Biochemist: The target is bacterial leucyl/phenylalanyl-tRNA--protein transferase: MTIYKLDERIAFPYPEYAEEDGLLAVGGDLSMDRLLLAYENGIFPWYNEGEEILWWCPKERYIIRPDKVHISKTMKRIINSGEFKVTFNNDFYGVITSCKEIRENEEGTWITDDMRNAYLNLFNNGYASSVEVYKDEELVGGIYGVKIGKCFFGESMFSRVSNGSKMALIALCEKLEEEDFKFLDCQFHTEHLESMGGESINWNEFTGMLKY

The starting design is a 94-residue minibinder: MREFRIRIRFDGRELTYNLLTDSEDAEENMRIILAIVKGVLRRRGVRARLRVRMASSRGVSVEFDLDDEDAFELAVRFLERSGDEIDVNVRRLN

The two are predicted to dock like this:
């Protein structure tokens, strides 16, 4: 029931204190040390531009296990066609900026200018990664997120053409599987992620995977 | 340490949150309260305006439990200035 205002100390309330909707705390900053502490405990920022920072830790997490991503027959054909070119970490700024632009068109965005700058800093220090999807040398899809140990926290994805984000998500999961990552965290449930093989897991299972 | 009780009413439901803060900046505290309200509504997928309380209206209403006269006056001014999508019904506690 209680929401805590953060101060300058790099600290959070226990994640178990989060409300049923996942709201844990408000305020603080987007410093790298605070963001890393947040993700290590399953906490992430999600708030509207121009407003106070909100910190969330849902009791139920929606994830994709890398080896369980759904790849339809149509997507297998598209992958084999060579229509798309996929890169990793080639244009993190372009990916996060594209995600921000698309969310702005959907009435407000949670990817603020301050978040973009903070996550670029994570990327430059090896704590974030991106997947770029190109068609005819244009950036047409992508996904970015934060990595802590063998856990990947998917932040956002975008698509400018049909299947651009599916291609990015599949490529990410293949990379995560190759590197023995435990999961791709998807924040909240969506029908799109469910169609791609997402599942809910409880807090005890999620925290067990974070620690080990 | 200040405590603010935030009540959010929509679709016949009521949610109650308690904000604990050490801030004595009334304008900052109101921004935080509004961010919490908007964040919770967005998390639940509710697209609604914050509304002035009406006797016969259906909508989302937000009530602030404020125990400080200066905070109450600031809340009224700040919420009235916050944009086209926020209608305010602020009540002073006895």
């Amino acid at each position: 029931m209680t929401i805590y205002k953060l101060d300058e100390r790099i600290a959070f309330p226990y994640p178990e204190y989060a409300e049923e909707d996942g709201l844990l705390a408000v305020g603080g900053d987007l410093s790298m040390d605070r963001l890393l502490l947040a993700y290590e405990n399953g906490i992430f920022p999600w708030y509207n531009e121009g407003e106070e920072i909100l910190w969330w830790c849902p009791k139920e997490r929606y994830i994709i296990r890398p080896d369980k991503v759904h790849i339809s027959k149509t997507m297998k054909r598209i992958i084999n066609s060579g229509e798309f070119k996929v890169t990793f970490n080639n244009d993190f700024y372009g990916v996060i900026t594209s995600c921000k632009e698309i969310r702005e068109n959907e009435e407000g965005t949670w990817i603020t200018d301050d978040m973009r700058n903070a996550y670029l800093n994570l990327f430059n220090n090896g704590y974030a990664s991106s997947v770029e999807v190109y068609k005819d040398e244009e950036l047409v899809g992508g996904i970015y997120g934060v990595k802590i140990g063998k856990c990947f926290f998917g932040e956002s994805m975008f698509s400018r053409v049909s299947n651009g984000s599916k291609m990015a998500l599949i490529a990410l999961c293949e990379k995560l599987e190759e590197e023995d990552f435990k999961f791709l965290d998807c924040q909240f449930h969506t029908e799109h992620l469910e169609s791609m093989g997402g599942e809910s897991i409880n807090w005890n299972e999620f925290t067990g995977m974070l620690k080990y | 340490m200040r405590e603010f009780r935030i009540r959010i009413r929509f679709d016949g439901r009521e949610l109650t949150y308690n904000l604990l803060t050490d801030s004595e900046d009334a304008e900052e505290n109101m921004r935080i309260i509004l961010a919490i309200v908007k964040g919770v509504l967005r998390r639940r997928g509710v697209r609604a305006r914050l509304r002035v309380r009406m006797a016969s209206s259906r909508g989302v209403s937000v009530e602030f439990d404020l125990d400080d006269e200066d905070a109450f006056e600031l809340a009224v001014r700040f919420l009235e200035r916050s944009g086209d999508e926020i209608d305010v019904n602020v009540r002073r506690l006895n």

Where do they meet?

Structural biologist: The binder's second strand pairs with the target's backbone around I3 and K5. Its first helix lies across the target's hydrophobic L23, V26, W46 and W56 and acidic D21, E51 and E52. Every structure and outcome here is predicted; nothing is measured.

Biochemist: What does the first step, R42→L, do?

Structural biologist: R42, on that helix, touches target W46 and hydrogen-bonds to N48. The variant scores far below the start. It has no reliable pose, perhaps because leucine cannot supply that hydrogen bond.

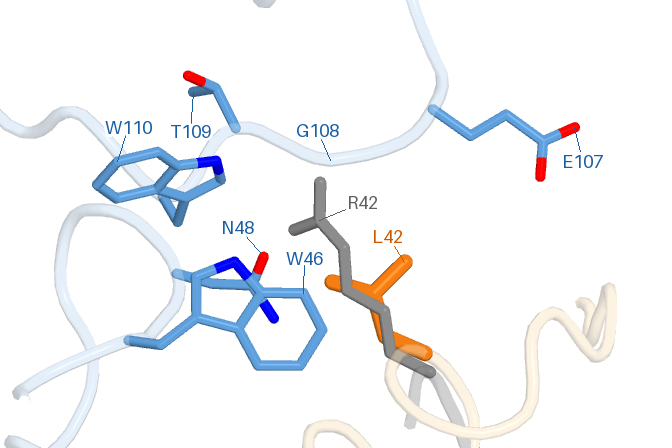
R42→L, with the old side chain gray, the new one orange, and target W46, N48 and E107 to W110 blue. Only one of the repeated predictions is pictured each time, with dashes for its possible hydrogen bonds; the text counts only contacts that most of the models share.

Biochemist: And D22→E, I32→K and R47→K?

Structural biologist: Helix residue I32 rests against target K5, V26 and E52; in the loops, D22 lies near target D7 and R47 has no lasting partner. Predicted affinity decreases sharply, leaving the placement uncertain. Lysine may suit the spot beside target K5 and V26 poorly, though it isn't tested alone.

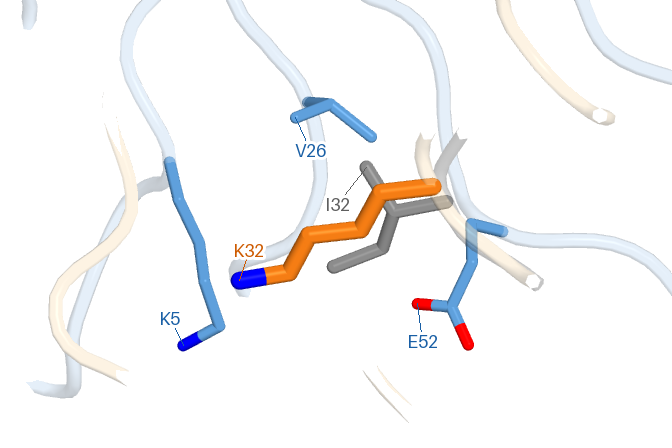
I32→K overlaid on the earlier pose, with target K5, V26 and E52.

Biochemist: What about K38→R?

Structural biologist: K38, on the first helix, forms a salt bridge with target E51. The variant ranks far higher and becomes the best design so far. Arginine keeps the bridge, and binder D22 gains one to target K5. The broader charged group may fit better, but the contacts hardly explain so large a gain.

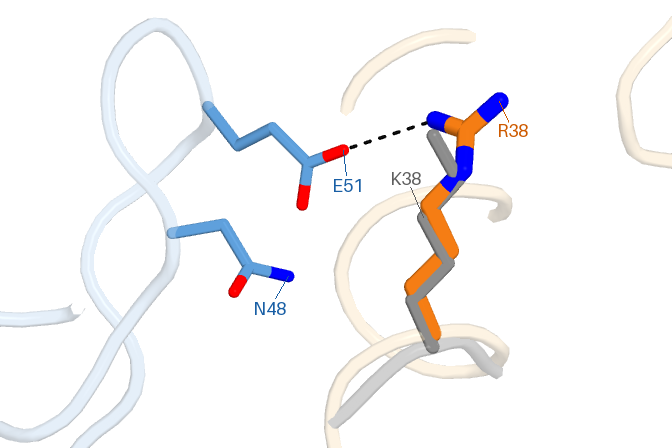
K38→R with target N48 and E51.

Biochemist: And T21→S?

Structural biologist: T21, on the pairing strand, touches target K5. Serine scores far below it. That contact survives, but binder Y17 loses its hydrogen bond to target D21. Threonine's branching may steady the strand in this design.

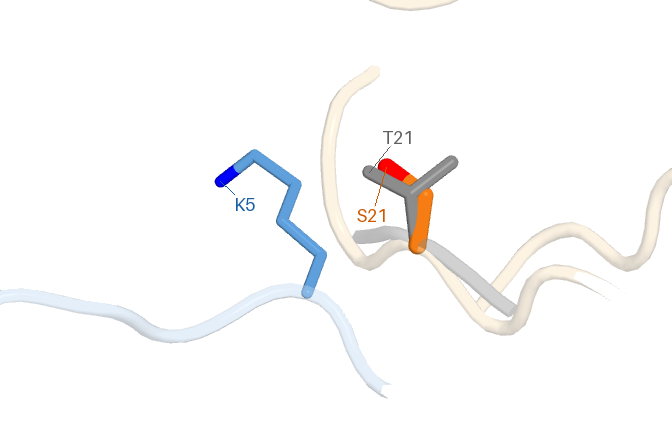
T21→S with target K5.

Biochemist: How about R31→N, I32→Q and A35→H?

Structural biologist: All three helix residues meet target E52, R31 through a salt bridge. This ranks far lower, with no dependable pose. Lost charge, added polarity or crowding could each contribute.

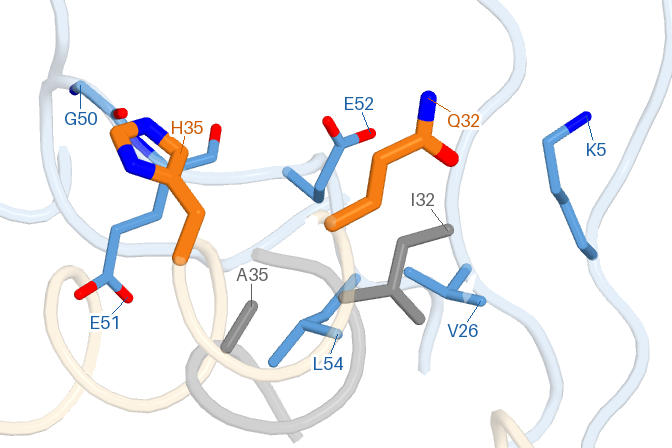
I32→Q and A35→H overlaid on the earlier pose, near target K5, V26, E52 and L54.

Biochemist: What happens with V40→R?

Structural biologist: V40, on the same helix, only grazes target D21, L23 and W56. Predicted affinity decreases greatly. Arginine bridges to target E19 and D21, but the binder shifts and its Y17 loses contact with both. The new bridges seem to displace a better arrangement.

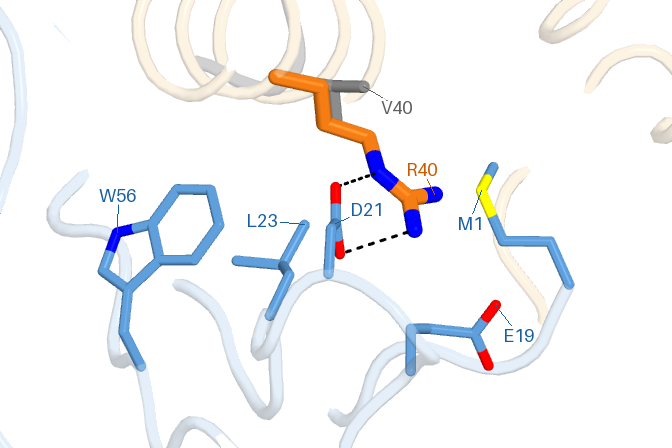
V40→R with target E19, D21, L23 and W56.

Biochemist: And I32→L, V60→A and L74→R?

Structural biologist: Only I32 steadily touches the target; V60 is on the fourth strand and L74 on the second helix. This scores above the best design so far and replaces it. Leucine still meets target K5, V26 and E52, and binder R31 gains packing against E52, although R38 loses its salt bridge. Leucine may fit more comfortably, but no single substitution can take the credit.

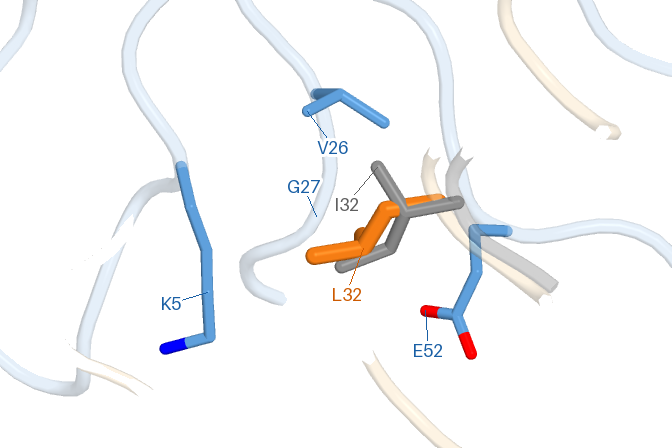
I32→L with target K5, V26, G27 and E52.

Biochemist: What does R13→Q do?

Structural biologist: R13, early in the second strand, has no regular target partner. The ranking is essentially unchanged, so arginine stays. Glutamine finds no partner either, which probably explains the tolerance.

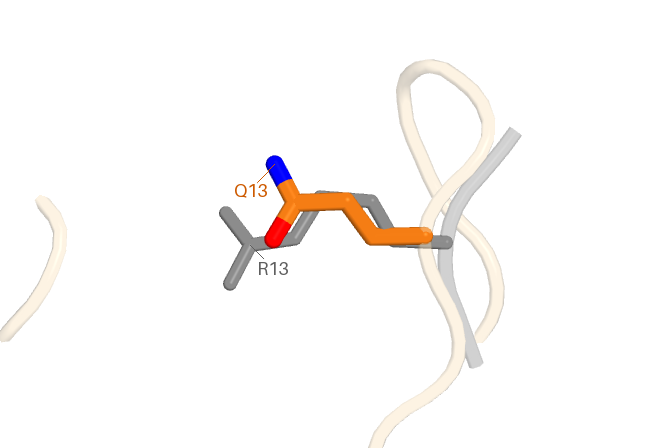
R13→Q, with no target residue close enough to draw.

Biochemist: And N18→P, T21→S and V46→I?

Structural biologist: N18 pairs with the backbone of target I3, T21 touches target K5, and loop residue V46 lacks steady contacts. Predicted affinity holds about level, and none is kept. Proline preserves the backbone bond, presumably through its carbonyl, and touches target T2. Serine still meets K5; its earlier cost apparently depends on context, in a way the contacts don't explain.

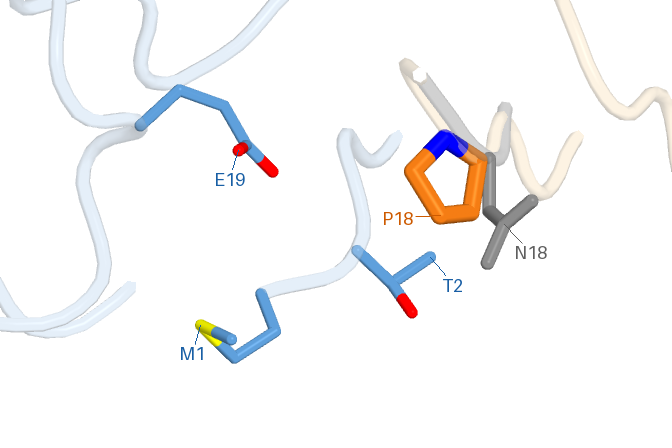
N18→P with target M1, T2 and E19.

Biochemist: What about S82→G?

Structural biologist: This loop serine doesn't engage the target. The variant scores about the same and isn't adopted. Glycine is likewise uninvolved, suggesting little role here.

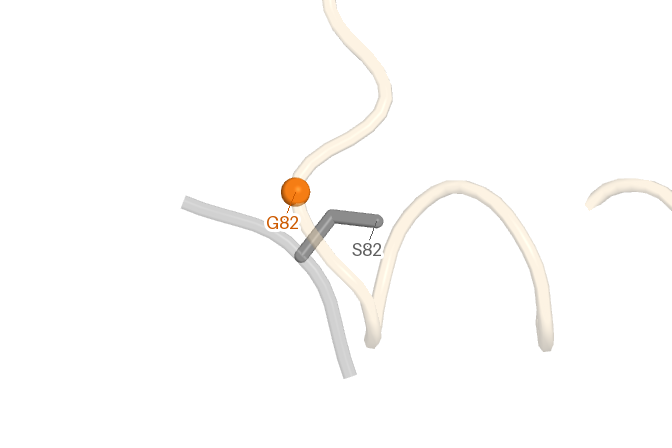
S82→G, with no target residue within drawing range.

Biochemist: How do L19→V, T21→K and R42→Q fare?

Structural biologist: On the strand, L19 brushes target I3, K5 and V26, and T21 meets K5. R42 now touches target N48 and bridges to E51. The combination ranks far lower. Glutamine hydrogen-bonds to N48 but cannot form a salt bridge, while binder K21 sits against target K5, which loses its bridge to binder D22. Either charge change could hurt.

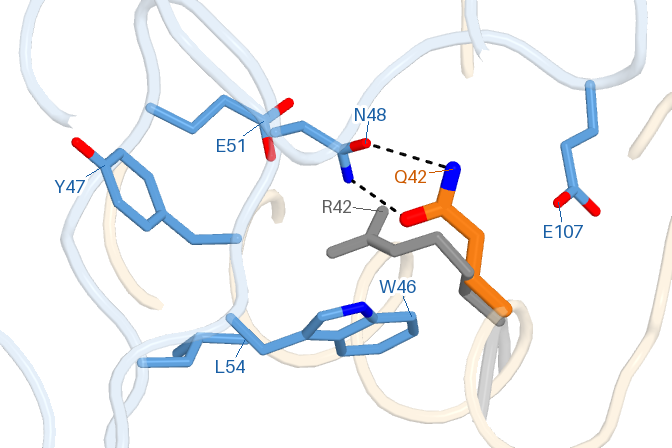
R42→Q with target W46, N48, E51 and E107.

Biochemist: And L20→M?

Structural biologist: L20 lies against target T2 and Y4, its backbone bonding to I3 and K5. Predicted affinity hardly moves, and leucine stays. Methionine reproduces those contacts, so a similar hydrophobic side chain seems sufficient.

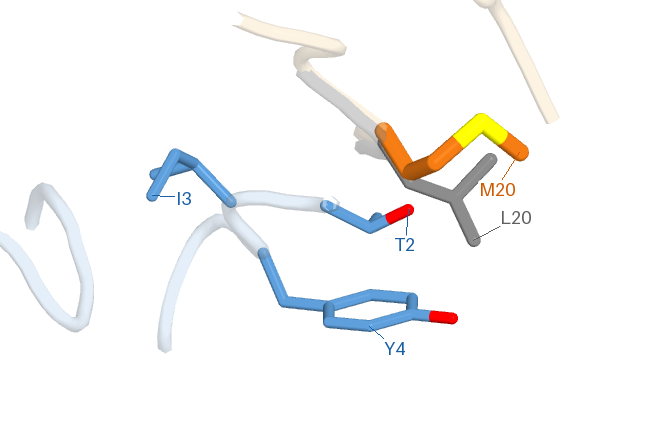
L20→M with target T2, I3 and Y4.

Biochemist: What about N18→S, E28→R and R43→P?

Structural biologist: N18 pairs with target I3, and helix residue E28 skims target K5. R43 lies against target W46, W56 and F188 and hydrogen-bonds to D21's backbone. This scores far below the best design so far, without a convincing pose. Proline plausibly disrupts the helix and those contacts, though its effect isn't isolated.

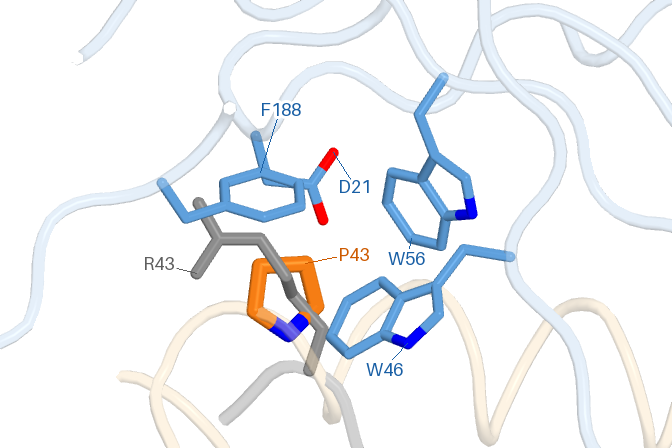
R43→P with target D21, W46, W56 and F188.

Biochemist: And T21→W?

Structural biologist: This again replaces the threonine beside target K5. Predicted affinity decreases steeply. Tryptophan finds no stable contact, the pose shifts, and binder Y17 leaves target E19 and D21. The ring may be hard to accommodate in the original arrangement.

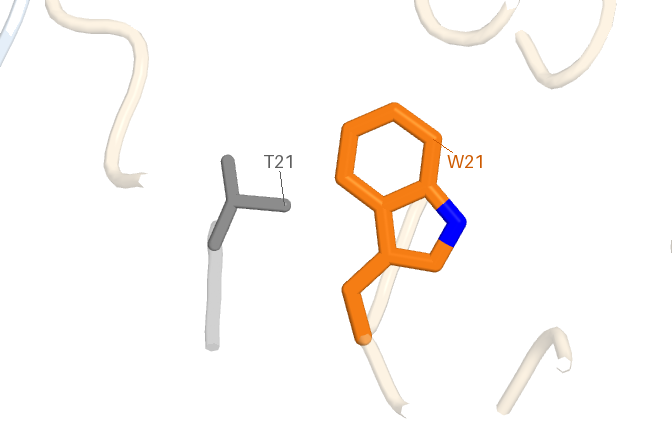
T21→W, with the old binder overlaid on the new pose and no target residue near enough to draw.

Biochemist: What do T21→Y, R42→E and R47→P do?

Structural biologist: T21 touches target K5, R42 bridges to target E51, and R47 now bridges to target E107. The variant ranks far lower. Tyrosine still meets K5 and glutamate hydrogen-bonds to target N48, but both bridges vanish. Losing positive charge by this acidic patch is a likely contributor.

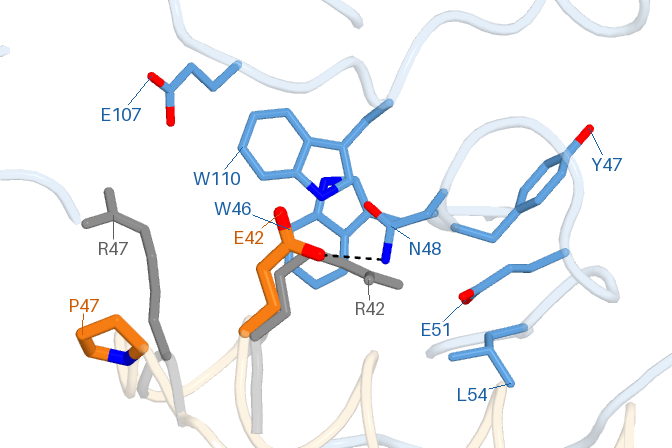
R42→E and R47→P with target W46, N48, E51 and E107.

Biochemist: And R44→L?

Structural biologist: R44, late in the first helix, forms a salt bridge with target D21. The two versions rank about equally, and arginine stays. Leucine makes no lasting contact, so the bridge looks dispensable, perhaps offset by new ones from binder E28 and R38 to target K5 and E51.

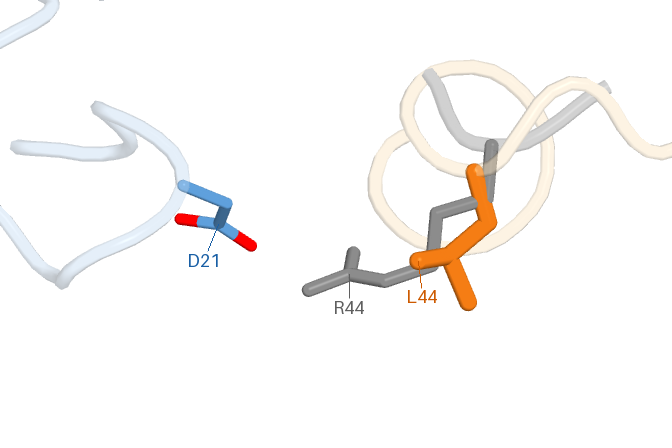
R44→L with target D21.

Biochemist: How about L32→A, A35→G and R43→E?

Structural biologist: L32 and A35 both touch target E52, while R43 meets the target's aromatic cluster. Predicted affinity decreases by a wide margin. The smaller residues lose E52, and glutamate loses target F188 while approaching the like-charged D21. Poorer packing and repulsion probably combine.

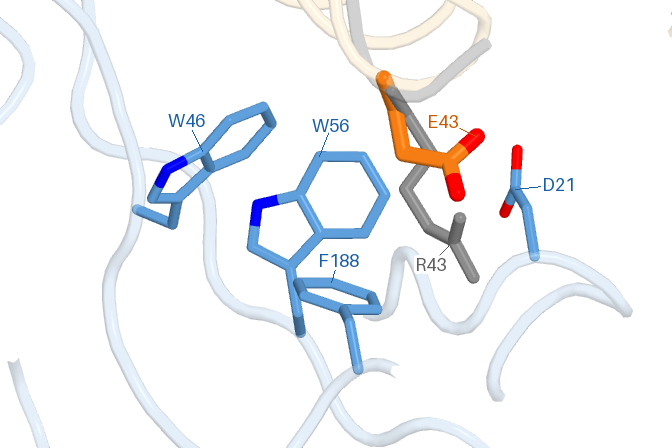
R43→E with target D21, W46, W56 and F188.

Biochemist: And L32→Y, G39→Y and R43→W?

Structural biologist: Between L32 and R43, with the contacts just described, G39 lightly touches target L54 and W56. This scores far below the best design so far. Y32 keeps leucine's partners and Y39 engages target D21, L23, L54 and W56, but W43 loses the aromatic cluster. That loss, or crowding, may outweigh the additions.

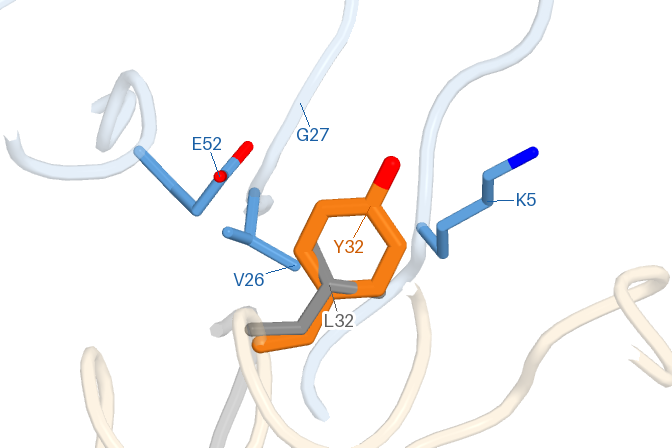
L32→Y with target K5, V26, G27 and E52.

Biochemist: Which design is best overall?

Structural biologist: The one carrying K38→R, I32→L, V60→A and L74→R, which ranks far higher than the start and has a confidently predicted interface: MREFRIRIRFDGRELTYNLLTDSEDAEENMRLILAIVRGVLRRRGVRARLRVRMASSRGASVEFDLDDEDAFERAVRFLERSGDEIDVNVRRLN

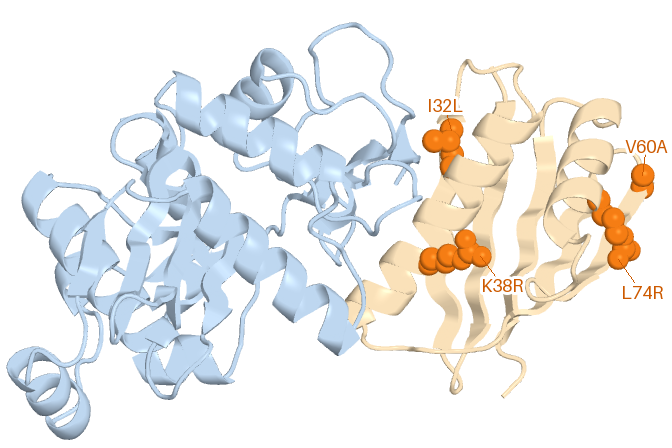
The final complex, with the target pale blue, the binder pale orange and side chains that differ from the start as orange spheres.

Biochemist: So what does this target want from a binder?

Structural biologist: The predictions favor a strand paired with target I3 and K5, carrying Y17 against target E19 and D21, leucine or methionine at 20, and threonine at 21. On the helix, they favor arginine at 38, the clearest single gain, and at 42, beside target N48 and E51. Combined substitutions suggest, less firmly, a medium-sized aliphatic residue at 32, small ones at 35 and 39, arginine at 43 against the aromatic cluster, and R47 reaching target E107. Binder positions 13, 44 and 82 tolerate the changes tried.

They disfavor removing the charge at 42, putting bulky rings at 21, and placing arginine at 40, where new salt bridges come at the expense of the existing fit.